Researcher: The target is vacuolar ATP synthase subunit F from Vairimorpha: MDYKTHNSVGILGDEDTINGFMISGIQLDTKNPNLIQVTYNTPEEDLKKMFTKLILRKDLALILVCDFVYEKILEEIKKYDGLIPSIIEIPSKIKCEH

The starting design is an antibody Fv: VH: DVQLQESGPGLVKPSQSLSLTCSVTGYSSIKVAIGNWIRQFPGNKLEWMGYIIGPEFWFYNPSLKNRVSITRDTSKNQFFLKLNSVTAEDTARYYCTRAATFFKYWGQGTLVTVSA VL: DIVMTQSQKFMSTSVGDRVSITCKASQNIGKYIAWYQQKPGQSPKLLIYSASKRHTGVPDRFTGSGSGTDFTLTINNMKSEDLADYFCQQYASPPPTFGAGTKLELK

Modelled complex:
């Protein structure tokens, strides 16, 4: 097996974004979900909790945060000073629709 | 609208390396998207080869036994496939695809023939 | 690897028919299946994801169903432009894997 088993990806975003990344090969951990589905209306406090859970995971190398989430939790992202996981903002279809 | 175009040599000799470029044009940049290579053999069988995401995160199909590498050039909206030690069994149509934010785009594909 | 089996390689059909294409996974994949259409000389195009959700722009005559291991793509009121190869793809566990395809042809 030549999979890179030590680098997982987290996503905090909408259902369509998560499915798009999974179709491309990003793996969902069903026991400890690394791919967290939210909607445009998900309360900011819940987004902060979900983000906090993801950054504390030792198995993530990268967290992708959809733009509509990123802007809502920007202060929490600024407070994050860790080296790993890296936080990357990604565009979403939801933001284009709102 | 996003367009993807594969380019590279159509004929490669056995034991050499196959190298392809995927050029992305249109609405979004590769910086925030996942880039994939998928190939289709004679007889239509599809095989997922791997992806690259962000500056340096990648996963490859274990069936390719570390012969594959996928890289990107952030300045040119391009990502690349290299497949080493090719044989006739690597003859296929190679597609690059892109998925970010839910868009699943495929290039037109480029035929690569491995023959002496 | 998860094996995706499309037991029918060819299906003969007529315009106006209801056509059902099946795909079976070698293990439970939940709803993590996609369906693609590929016309001659073209790249595959995503039709259905998450077992039953249509990709943007896909006509509502295309429907997907199933969960777990048994999945079906149904084309209601088949049209001539629907003559193509159809592939399923699982994305529950890497590497993503595809069925061998089902070709729709006119009777």
């Amino acid at each position: 097996m030549d999979y890179k088993t030590h680098n997982s990806v987290g996503i905090l975003g909408d259902e369509d974004t998560i499915n798009g990344f999974m179709i491309s090969g990003i793996q969902l951990d069903t026991k400890n979900p690394n791919l967290i589905q939210v909607t445009y209306n998900t309360p900011e406090e819940d987004l902060k909790k979900m983000f906090t859970k993801l950054i504390l995971r030792k198995d993530l190398a990268l967290i992708l945060v959809c733009d509509f989430v990123y802007e809502k939790i920007l202060e929490e992202i600024k407070k994050y000073d860790g080296l790993i996981p890296s936080i990357i903002e990604i565009p979403s279809k939801i933001k284009c629709e709102h | 609208d996003v367009q993807l175009q594969e380019s590279g040599p159509g004929l490669v000799k056995p034991s050499q390396s196959l190298s392809l470029t995927c050029s992305v044009t249109g609405y979004s940049s590769i910086k925030v998207a996942i880039g994939n290579w998928i190939r289709q053999f004679p007889g239509n069988k599809l095989e997922w080869m791997g992806y690259i995401i962000g500056p340096e995160f990648w996963f490859y199909n274990p069936s390719l036994k570390n012969r594959v590498s996928i890289t990107r050039d952030t300045s040119k909206n391009q990502f690349f496939l290299k497949l080493n030690s090719v044989t006739a069994e690597d003859t296929a149509r190679y597609y690059c695809t892109r998925a970010a934010t839910f868009f699943k785009y495929w290039g037109q594909g480029t035929l690569v023939t491995v023959s002496a | 690897d998860i094996v995706m089996t499309q037991s029918q390689k060819f299906m003969s059909t007529s315009v106006g028919d209801r056509v059902s294409i099946t795909c079976k996974a070698s293990q439970n994949i939940g709803k993590y299946i996609a369906w693609y259409q590929q016309k001659p000389g073209q790249s595959p195009k995503l039709l259905i994801y998450s077992a039953s959700k249509r990709h943007t722009g896909v006509p509502d005559r295309f429907t997907g169903s199933g969960s777990g291991t048994d999945f079906t793509l149904t084309i209601n009121n088949m049209k001539s432009e629907d003559l193509a190869d159809y592939f399923c793809q699982q994305y529950a566990s890497p590497p993503p894997t595809f069925g061998a395809g089902t070709k729709l042809e006119l009777k």

How does it sit?

Modeller: Structures and effects here all come from computation, not experiment. Numbering is sequential along each chain; binder residues carry HC (heavy chain) or LC (light chain), and target residues are unprefixed. Both chains close around the target helix running from Glu15 to Ser24. The HC covers Phe21, Ser24, Gly25 and Ile26 and reaches Pro91 to Lys93, while the LC meets Glu15, Asp16, Asn19, Met22 and Ile23.

Researcher: Taking this as the template, what do LC Tyr32Leu and LC Thr56Asp do together?

Modeller: The tyrosine in CDR-L1 rests on Met22 and Leu28, and the threonine in CDR-L2 hydrogen-bonds to Lys93. The pair is computed to be strongly unfavorable. No reliable binding mode emerges, and either substitution could be responsible.

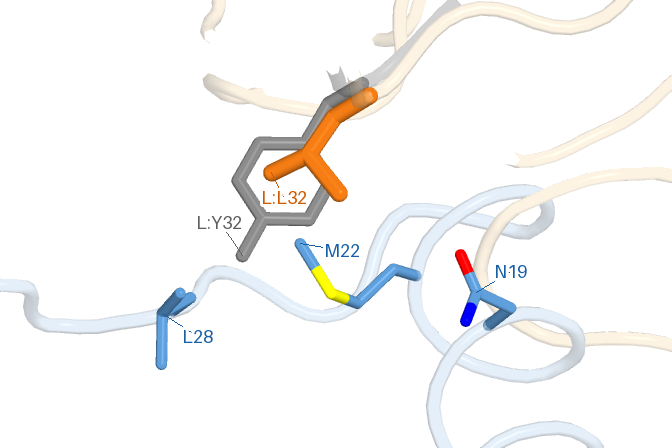
LC Tyr32Leu overlaid on the template pose near Asn19, Met22 and Leu28, with the old side chain gray, the new one orange and target residues blue. The close-ups each come from a single predicted structure, whose polar contacts are dashed; only those that persist from model to model count as bonds in the text.

Researcher: What about HC Phe59His with LC Lys53Asp?

Modeller: The CDR-H2 phenylalanine grazes Lys4 and Asn7, while the CDR-L2 lysine forms a salt bridge with Glu15. Predicted binding is sharply reduced, and the placement becomes uncertain. Aspartate could repel Glu15, though the histidine may also contribute.

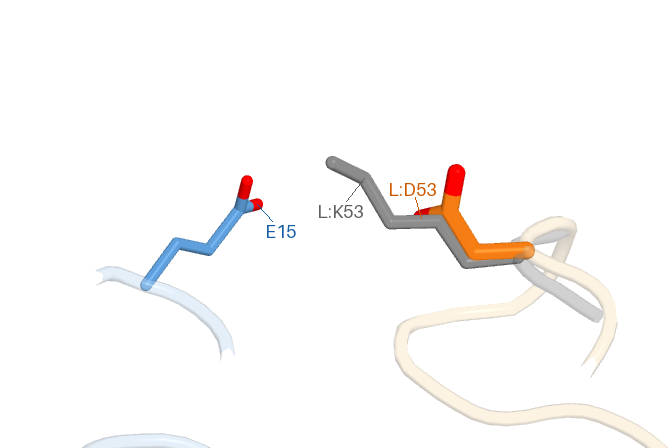
LC Lys53Asp overlaid on the template pose beside Glu15.

Researcher: And LC Pro95Gly?

Modeller: This CDR-L3 proline has no consistent contact with the target. The variant ranks far worse, with no dependable pose. Contacts don't explain that; perhaps proline holds the loop in a shape that flexible glycine cannot maintain.

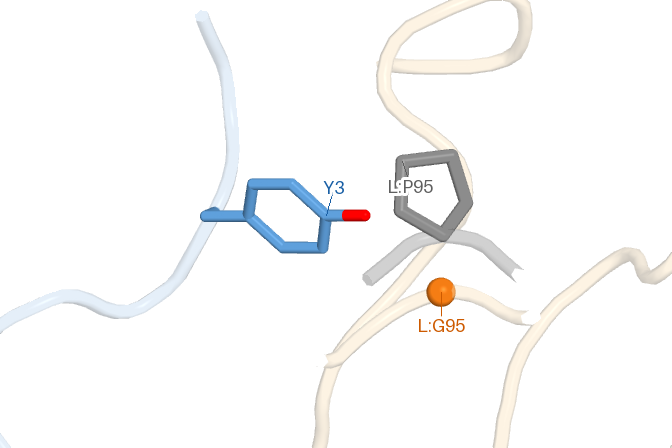
LC Pro95Gly overlaid on the template pose, with Tyr3 drawn.

Researcher: What does LC Tyr32Gly do alone?

Modeller: It removes the ring lying against Met22 and Leu28. This is predicted to be highly deleterious, leaving the complex poorly defined. That hydrophobic patch probably needs covering, and the earlier leucine may have been an inadequate replacement too.

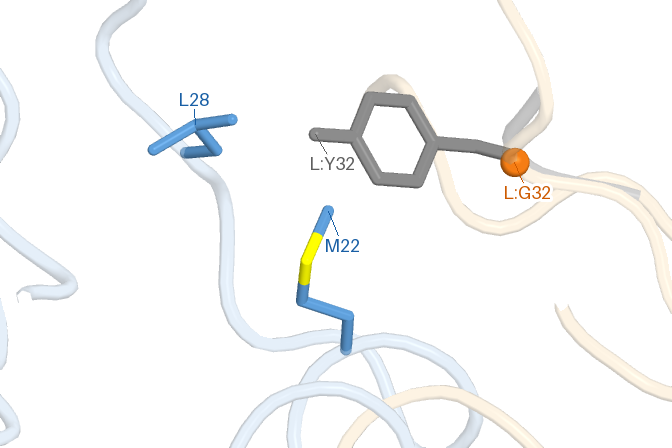
LC Tyr32Gly overlaid on the template pose near Met22 and Leu28.

Researcher: How does LC Tyr91His fare?

Modeller: The CDR-L3 tyrosine hydrogen-bonds to Asn19 and lies across Asn19, Met22 and Ile23. The predicted effect is strongly negative, with no trustworthy arrangement of the complex. Histidine is shorter and more polar, so it may be unable to combine both roles.

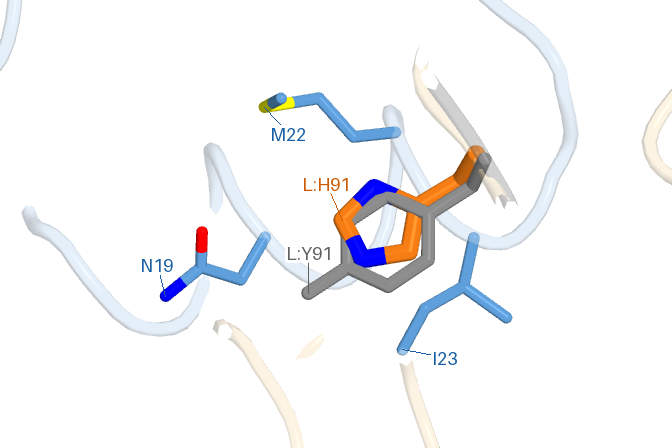
LC Tyr91His with Asn19, Met22 and Ile23.

Researcher: What happens with HC Thr101Glu?

Modeller: The threonine, in CDR-H3, sits against Pro91 and Ser92. The substitution is computed to be favorable and enters the template. Glutamate only brushes Pro91, while HC Phe103 gains contact with Ile23. The negative charge might suit nearby Lys93, but no salt bridge appears, so the reason is unclear.

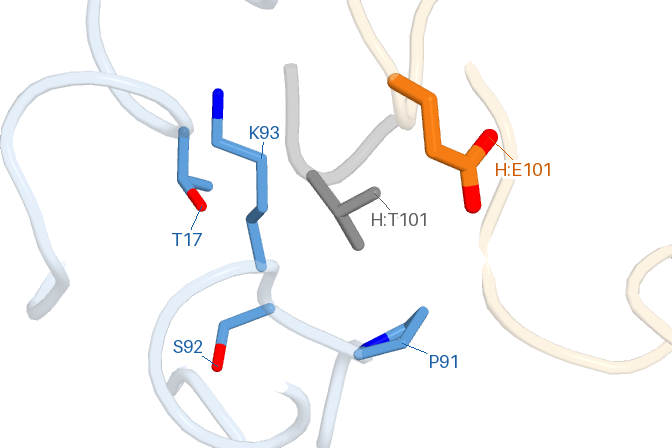
HC Thr101Glu with Thr17, Pro91, Ser92 and Lys93.

Researcher: And HC Phe57Leu together with HC Ala99Leu?

Modeller: The CDR-H2 phenylalanine contacts Ala61 and Leu62; the CDR-H3 alanine hardly reaches Gly20 and Ser24. Predicted binding is improved, and both are carried forward. HC Leu57 meets Asn7 and Ala61, and HC Leu99 nestles against Gly20 and Phe21. HC Phe103 leaves Ile23, and HC Asn36 loses its hydrogen bond to the Ser24 side chain. Filling the space beside the tiny Gly20 plausibly helps, but neither substitution is isolated.

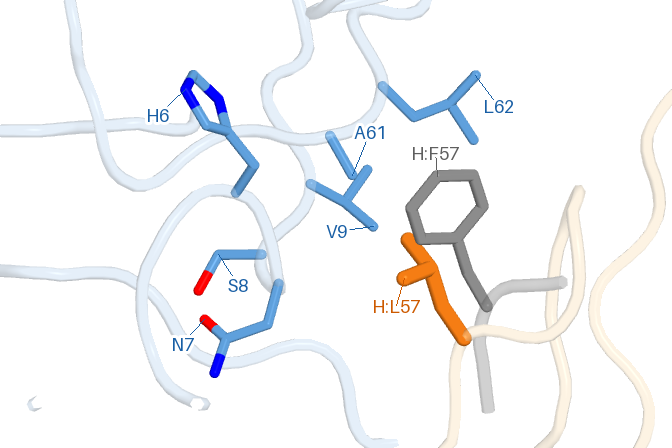
HC Phe57Leu with His6 to Val9, Ala61 and Leu62.

Researcher: On that template, what does LC Pro96Ser do?

Modeller: This CDR-L3 proline rests on Gly25. The substitution is predicted to be neutral, so the template stands. Serine makes no lasting contact, suggesting that the proline's contact contributes little.

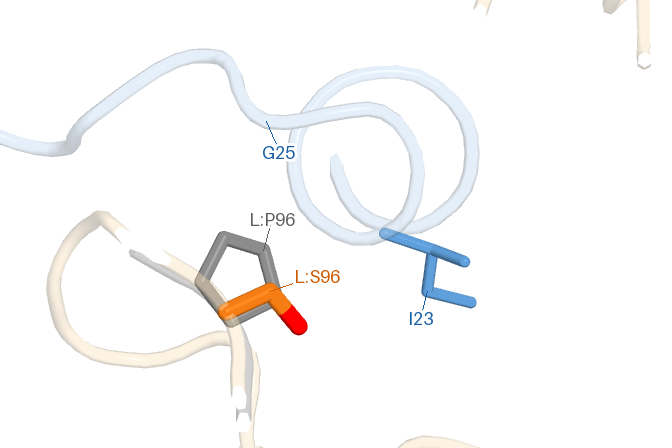
LC Pro96Ser with Ile23 and Gly25.

Researcher: How about HC Asn36Thr with LC Thr56Leu?

Modeller: The CDR-H1 asparagine touches Ser24 and hydrogen-bonds to its backbone; the threonine now only skims Lys93. Predicted binding is essentially unchanged, and neither is kept. HC Thr36 touches Ser24 without the bond, and LC Leu56 has no regular partner. Meanwhile HC Val32 reaches Leu64 and LC Lys53 forms a salt bridge with Asp16, possibly offsetting the loss.

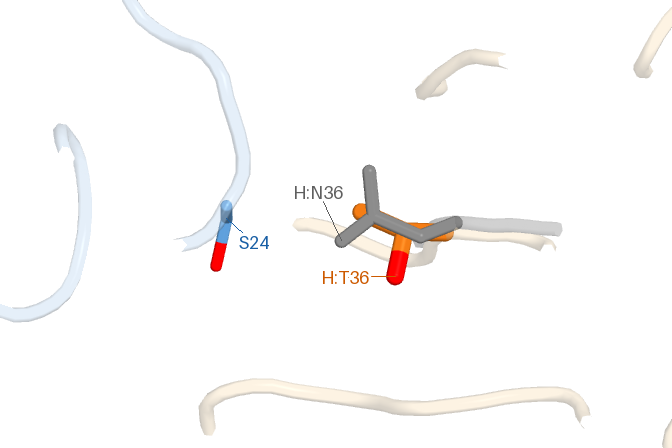
HC Asn36Thr beside Ser24.

Researcher: What about LC Tyr91Thr?

Modeller: The tyrosine still spans Asn19, Met22 and Ile23. The variant ranks worse. Threonine keeps Met22 and Ile23 but loses Asn19, and LC Gln89 loses its hydrogen bond to the Ile23 backbone. HC Lys104 bonds to Ser24 and LC Leu46 meets Ile23, apparently without compensating. Threonine's hydroxyl probably cannot reach far enough.

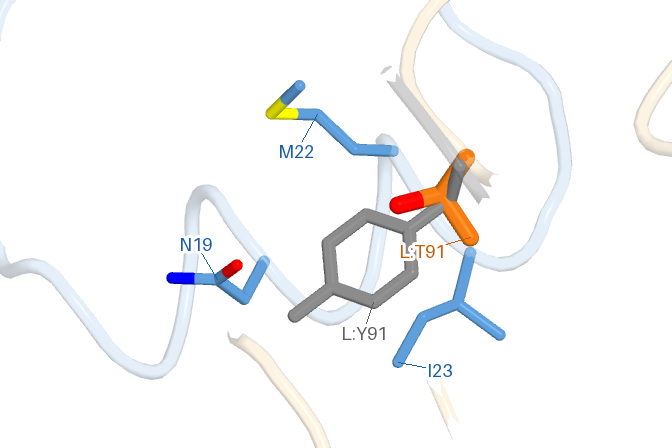
LC Tyr91Thr with Asn19, Met22 and Ile23.

Researcher: And HC Leu57Lys?

Modeller: The leucine lies against Asn7 and Ala61. Lysine ranks about level with it and is not adopted. It keeps only Ala61, while HC Lys104 bonds to Ser24. The position may be exposed enough to accommodate a charge.

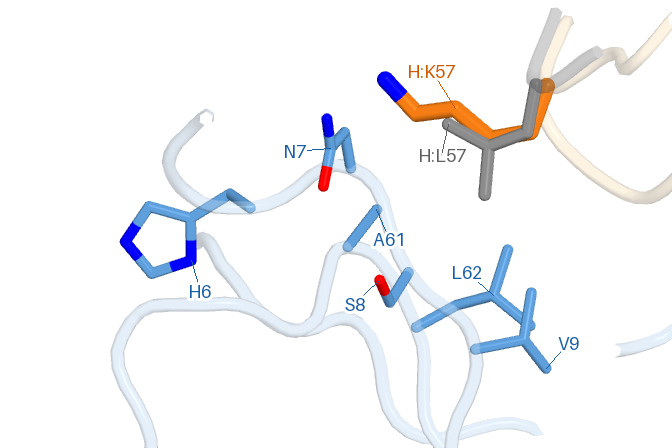
HC Leu57Lys with His6 to Val9, Ala61 and Leu62.

Researcher: What does LC Tyr91Val do?

Modeller: It replaces the ring and the hydroxyl that bonds to Asn19 with a small hydrophobic group. The predicted effect is negative. The contacts shift just as with threonine, including the lost LC Gln89 bond. Touching Met22 and Ile23 seems insufficient without reaching Asn19.

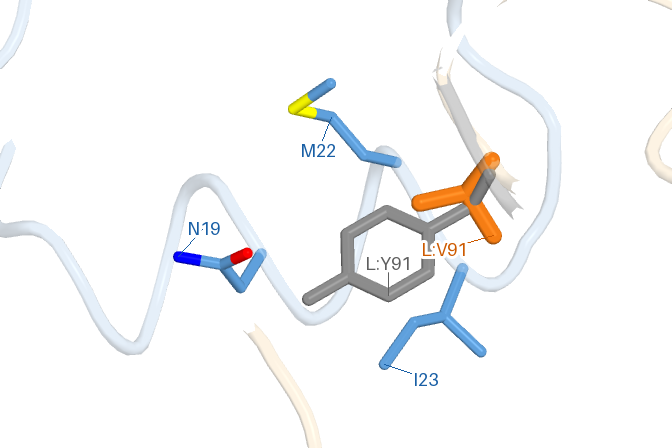
LC Tyr91Val with Asn19, Met22 and Ile23.

Researcher: How does HC Leu57Glu compare?

Modeller: Again the outgoing leucine contacts Asn7 and Ala61. This is predicted to be neutral, and leucine stays. Glutamate retains Ala61 and hydrogen-bonds to Ser8, while HC Trp58 meets Lys4. With either charge tolerated, the site looks permissive.

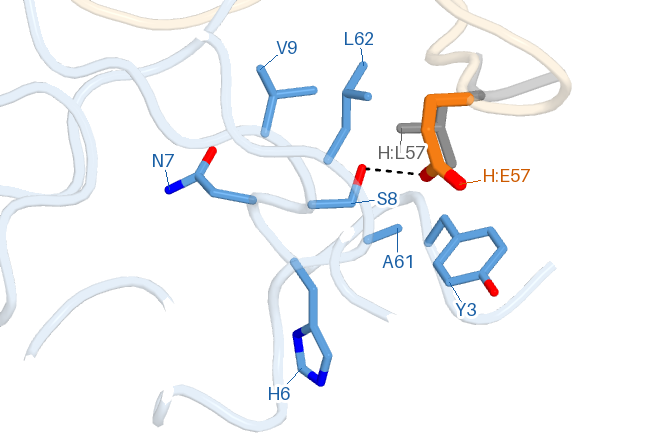
HC Leu57Glu with Tyr3, His6 to Val9, Ala61 and Leu62.

Researcher: What about HC Phe102Tyr?

Modeller: This CDR-H3 ring now lies over Pro91, Ser92, Lys93 and Cys96. Predicted binding is about the same, so the template holds. Tyrosine keeps all but Pro91, and the HC Lys104 bond to Ser24 appears again. The ring probably does the work, since the hydroxyl finds no partner.

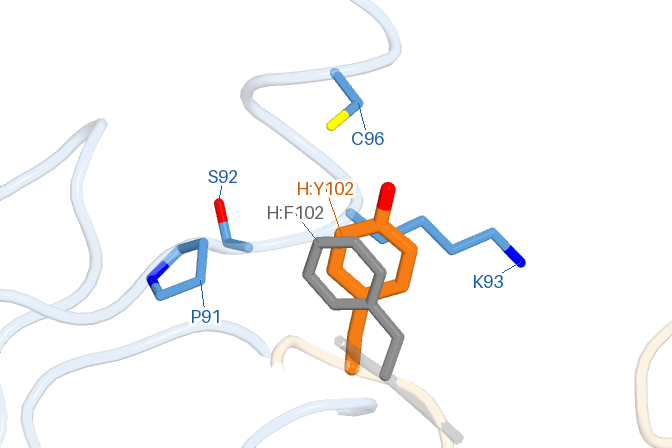
HC Phe102Tyr with Pro91, Ser92, Lys93 and Cys96.

Researcher: And LC Pro94Ile?

Modeller: This CDR-L3 proline leans on Gln27. The computed effect is negligible, and the substitution is not kept. Isoleucine makes the same contact, so proline's rigidity seems dispensable here.

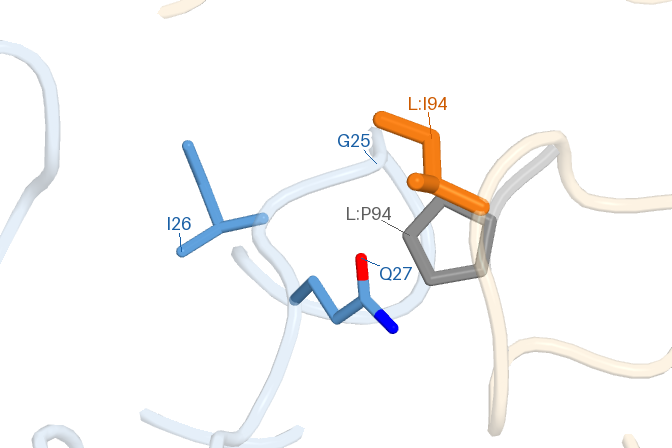
LC Pro94Ile with Gly25, Ile26 and Gln27.

Researcher: What do HC Pro55Val and LC Ser50Thr do together?

Modeller: The CDR-H2 proline contacts Leu62, and the CDR-L2 serine sits just within reach of Glu15 and Asn19. The pair ranks about even with the template, which remains. Valine loses Leu62, while threonine hydrogen-bonds to Asn19. These changes may cancel, or both may be minor.

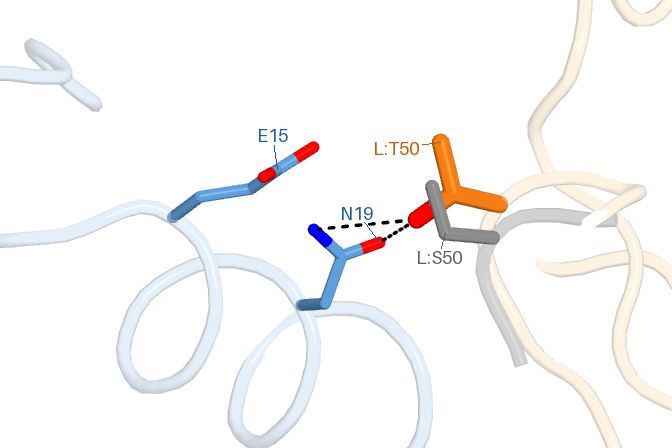
LC Ser50Thr with Glu15 and Asn19.

Researcher: And HC Phe102Tyr combined with LC Tyr91His?

Modeller: The phenylalanine covers Pro91 to Lys93 and Cys96; the tyrosine spans Asn19, Met22 and Ile23. The combination is computed to be unfavorable. HC Tyr102 keeps only Lys93, and LC His91 loses Asn19, although HC Lys104 bonds to Ser24 and LC Tyr49 gains Ile23. Histidine is the likelier cause, since HC Phe102Tyr alone is neutral.

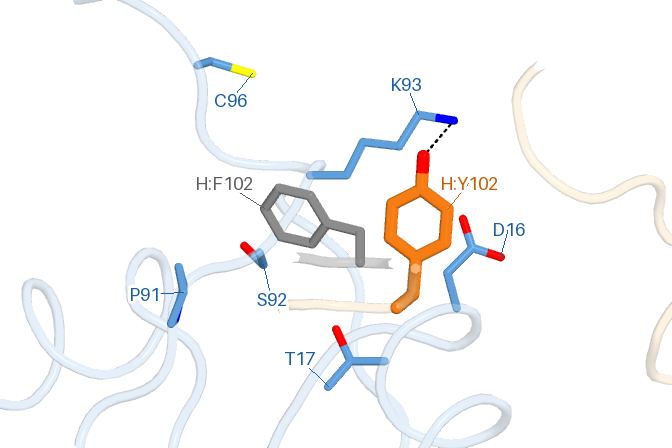
HC Phe102Tyr with Asp16, Thr17, Pro91 to Lys93 and Cys96.

Researcher: Which design ranks best overall?

Modeller: The one carrying HC Phe57Leu, HC Ala99Leu and HC Thr101Glu, which ranks far better than the start and has a confidently predicted interface: VH: DVQLQESGPGLVKPSQSLSLTCSVTGYSSIKVAIGNWIRQFPGNKLEWMGYIIGPELWFYNPSLKNRVSITRDTSKNQFFLKLNSVTAEDTARYYCTRLAEFFKYWGQGTLVTVSA VL: DIVMTQSQKFMSTSVGDRVSITCKASQNIGKYIAWYQQKPGQSPKLLIYSASKRHTGVPDRFTGSGSGTDFTLTINNMKSEDLADYFCQQYASPPPTFGAGTKLELK

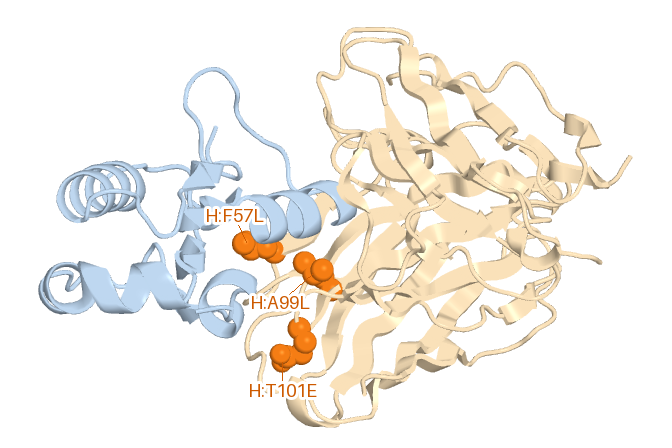
The whole final complex, with the target pale blue, the binder pale orange and side chains differing from the start as orange spheres.

Researcher: So what does this target want from a binder?

Modeller: The predictions favor close coverage of the helix from Glu15 to Ser24. Tyrosine suits LC 91, where it bonds to Asn19 while covering Met22 and Ile23, and LC 32, against Met22. They also support keeping LC Pro95, probably for loop shape, and, less certainly, a positive charge at LC 53 facing Glu15.

On the HC, they favor glutamate at 101 and the leucine pair at 57 and 99, with HC Leu99 against Gly20 and Phe21. Either phenylalanine or tyrosine serves at HC 102, over Ser92, Lys93 and Cys96. HC 57, LC 94 and LC 96 tolerate the alternatives tried on the improved template, and extra hydrogen bonds do not reliably bring a predicted gain. Avoid shrinking LC Tyr32 or LC Tyr91 and putting glycine at LC 95, and be wary of an acid opposite Glu15.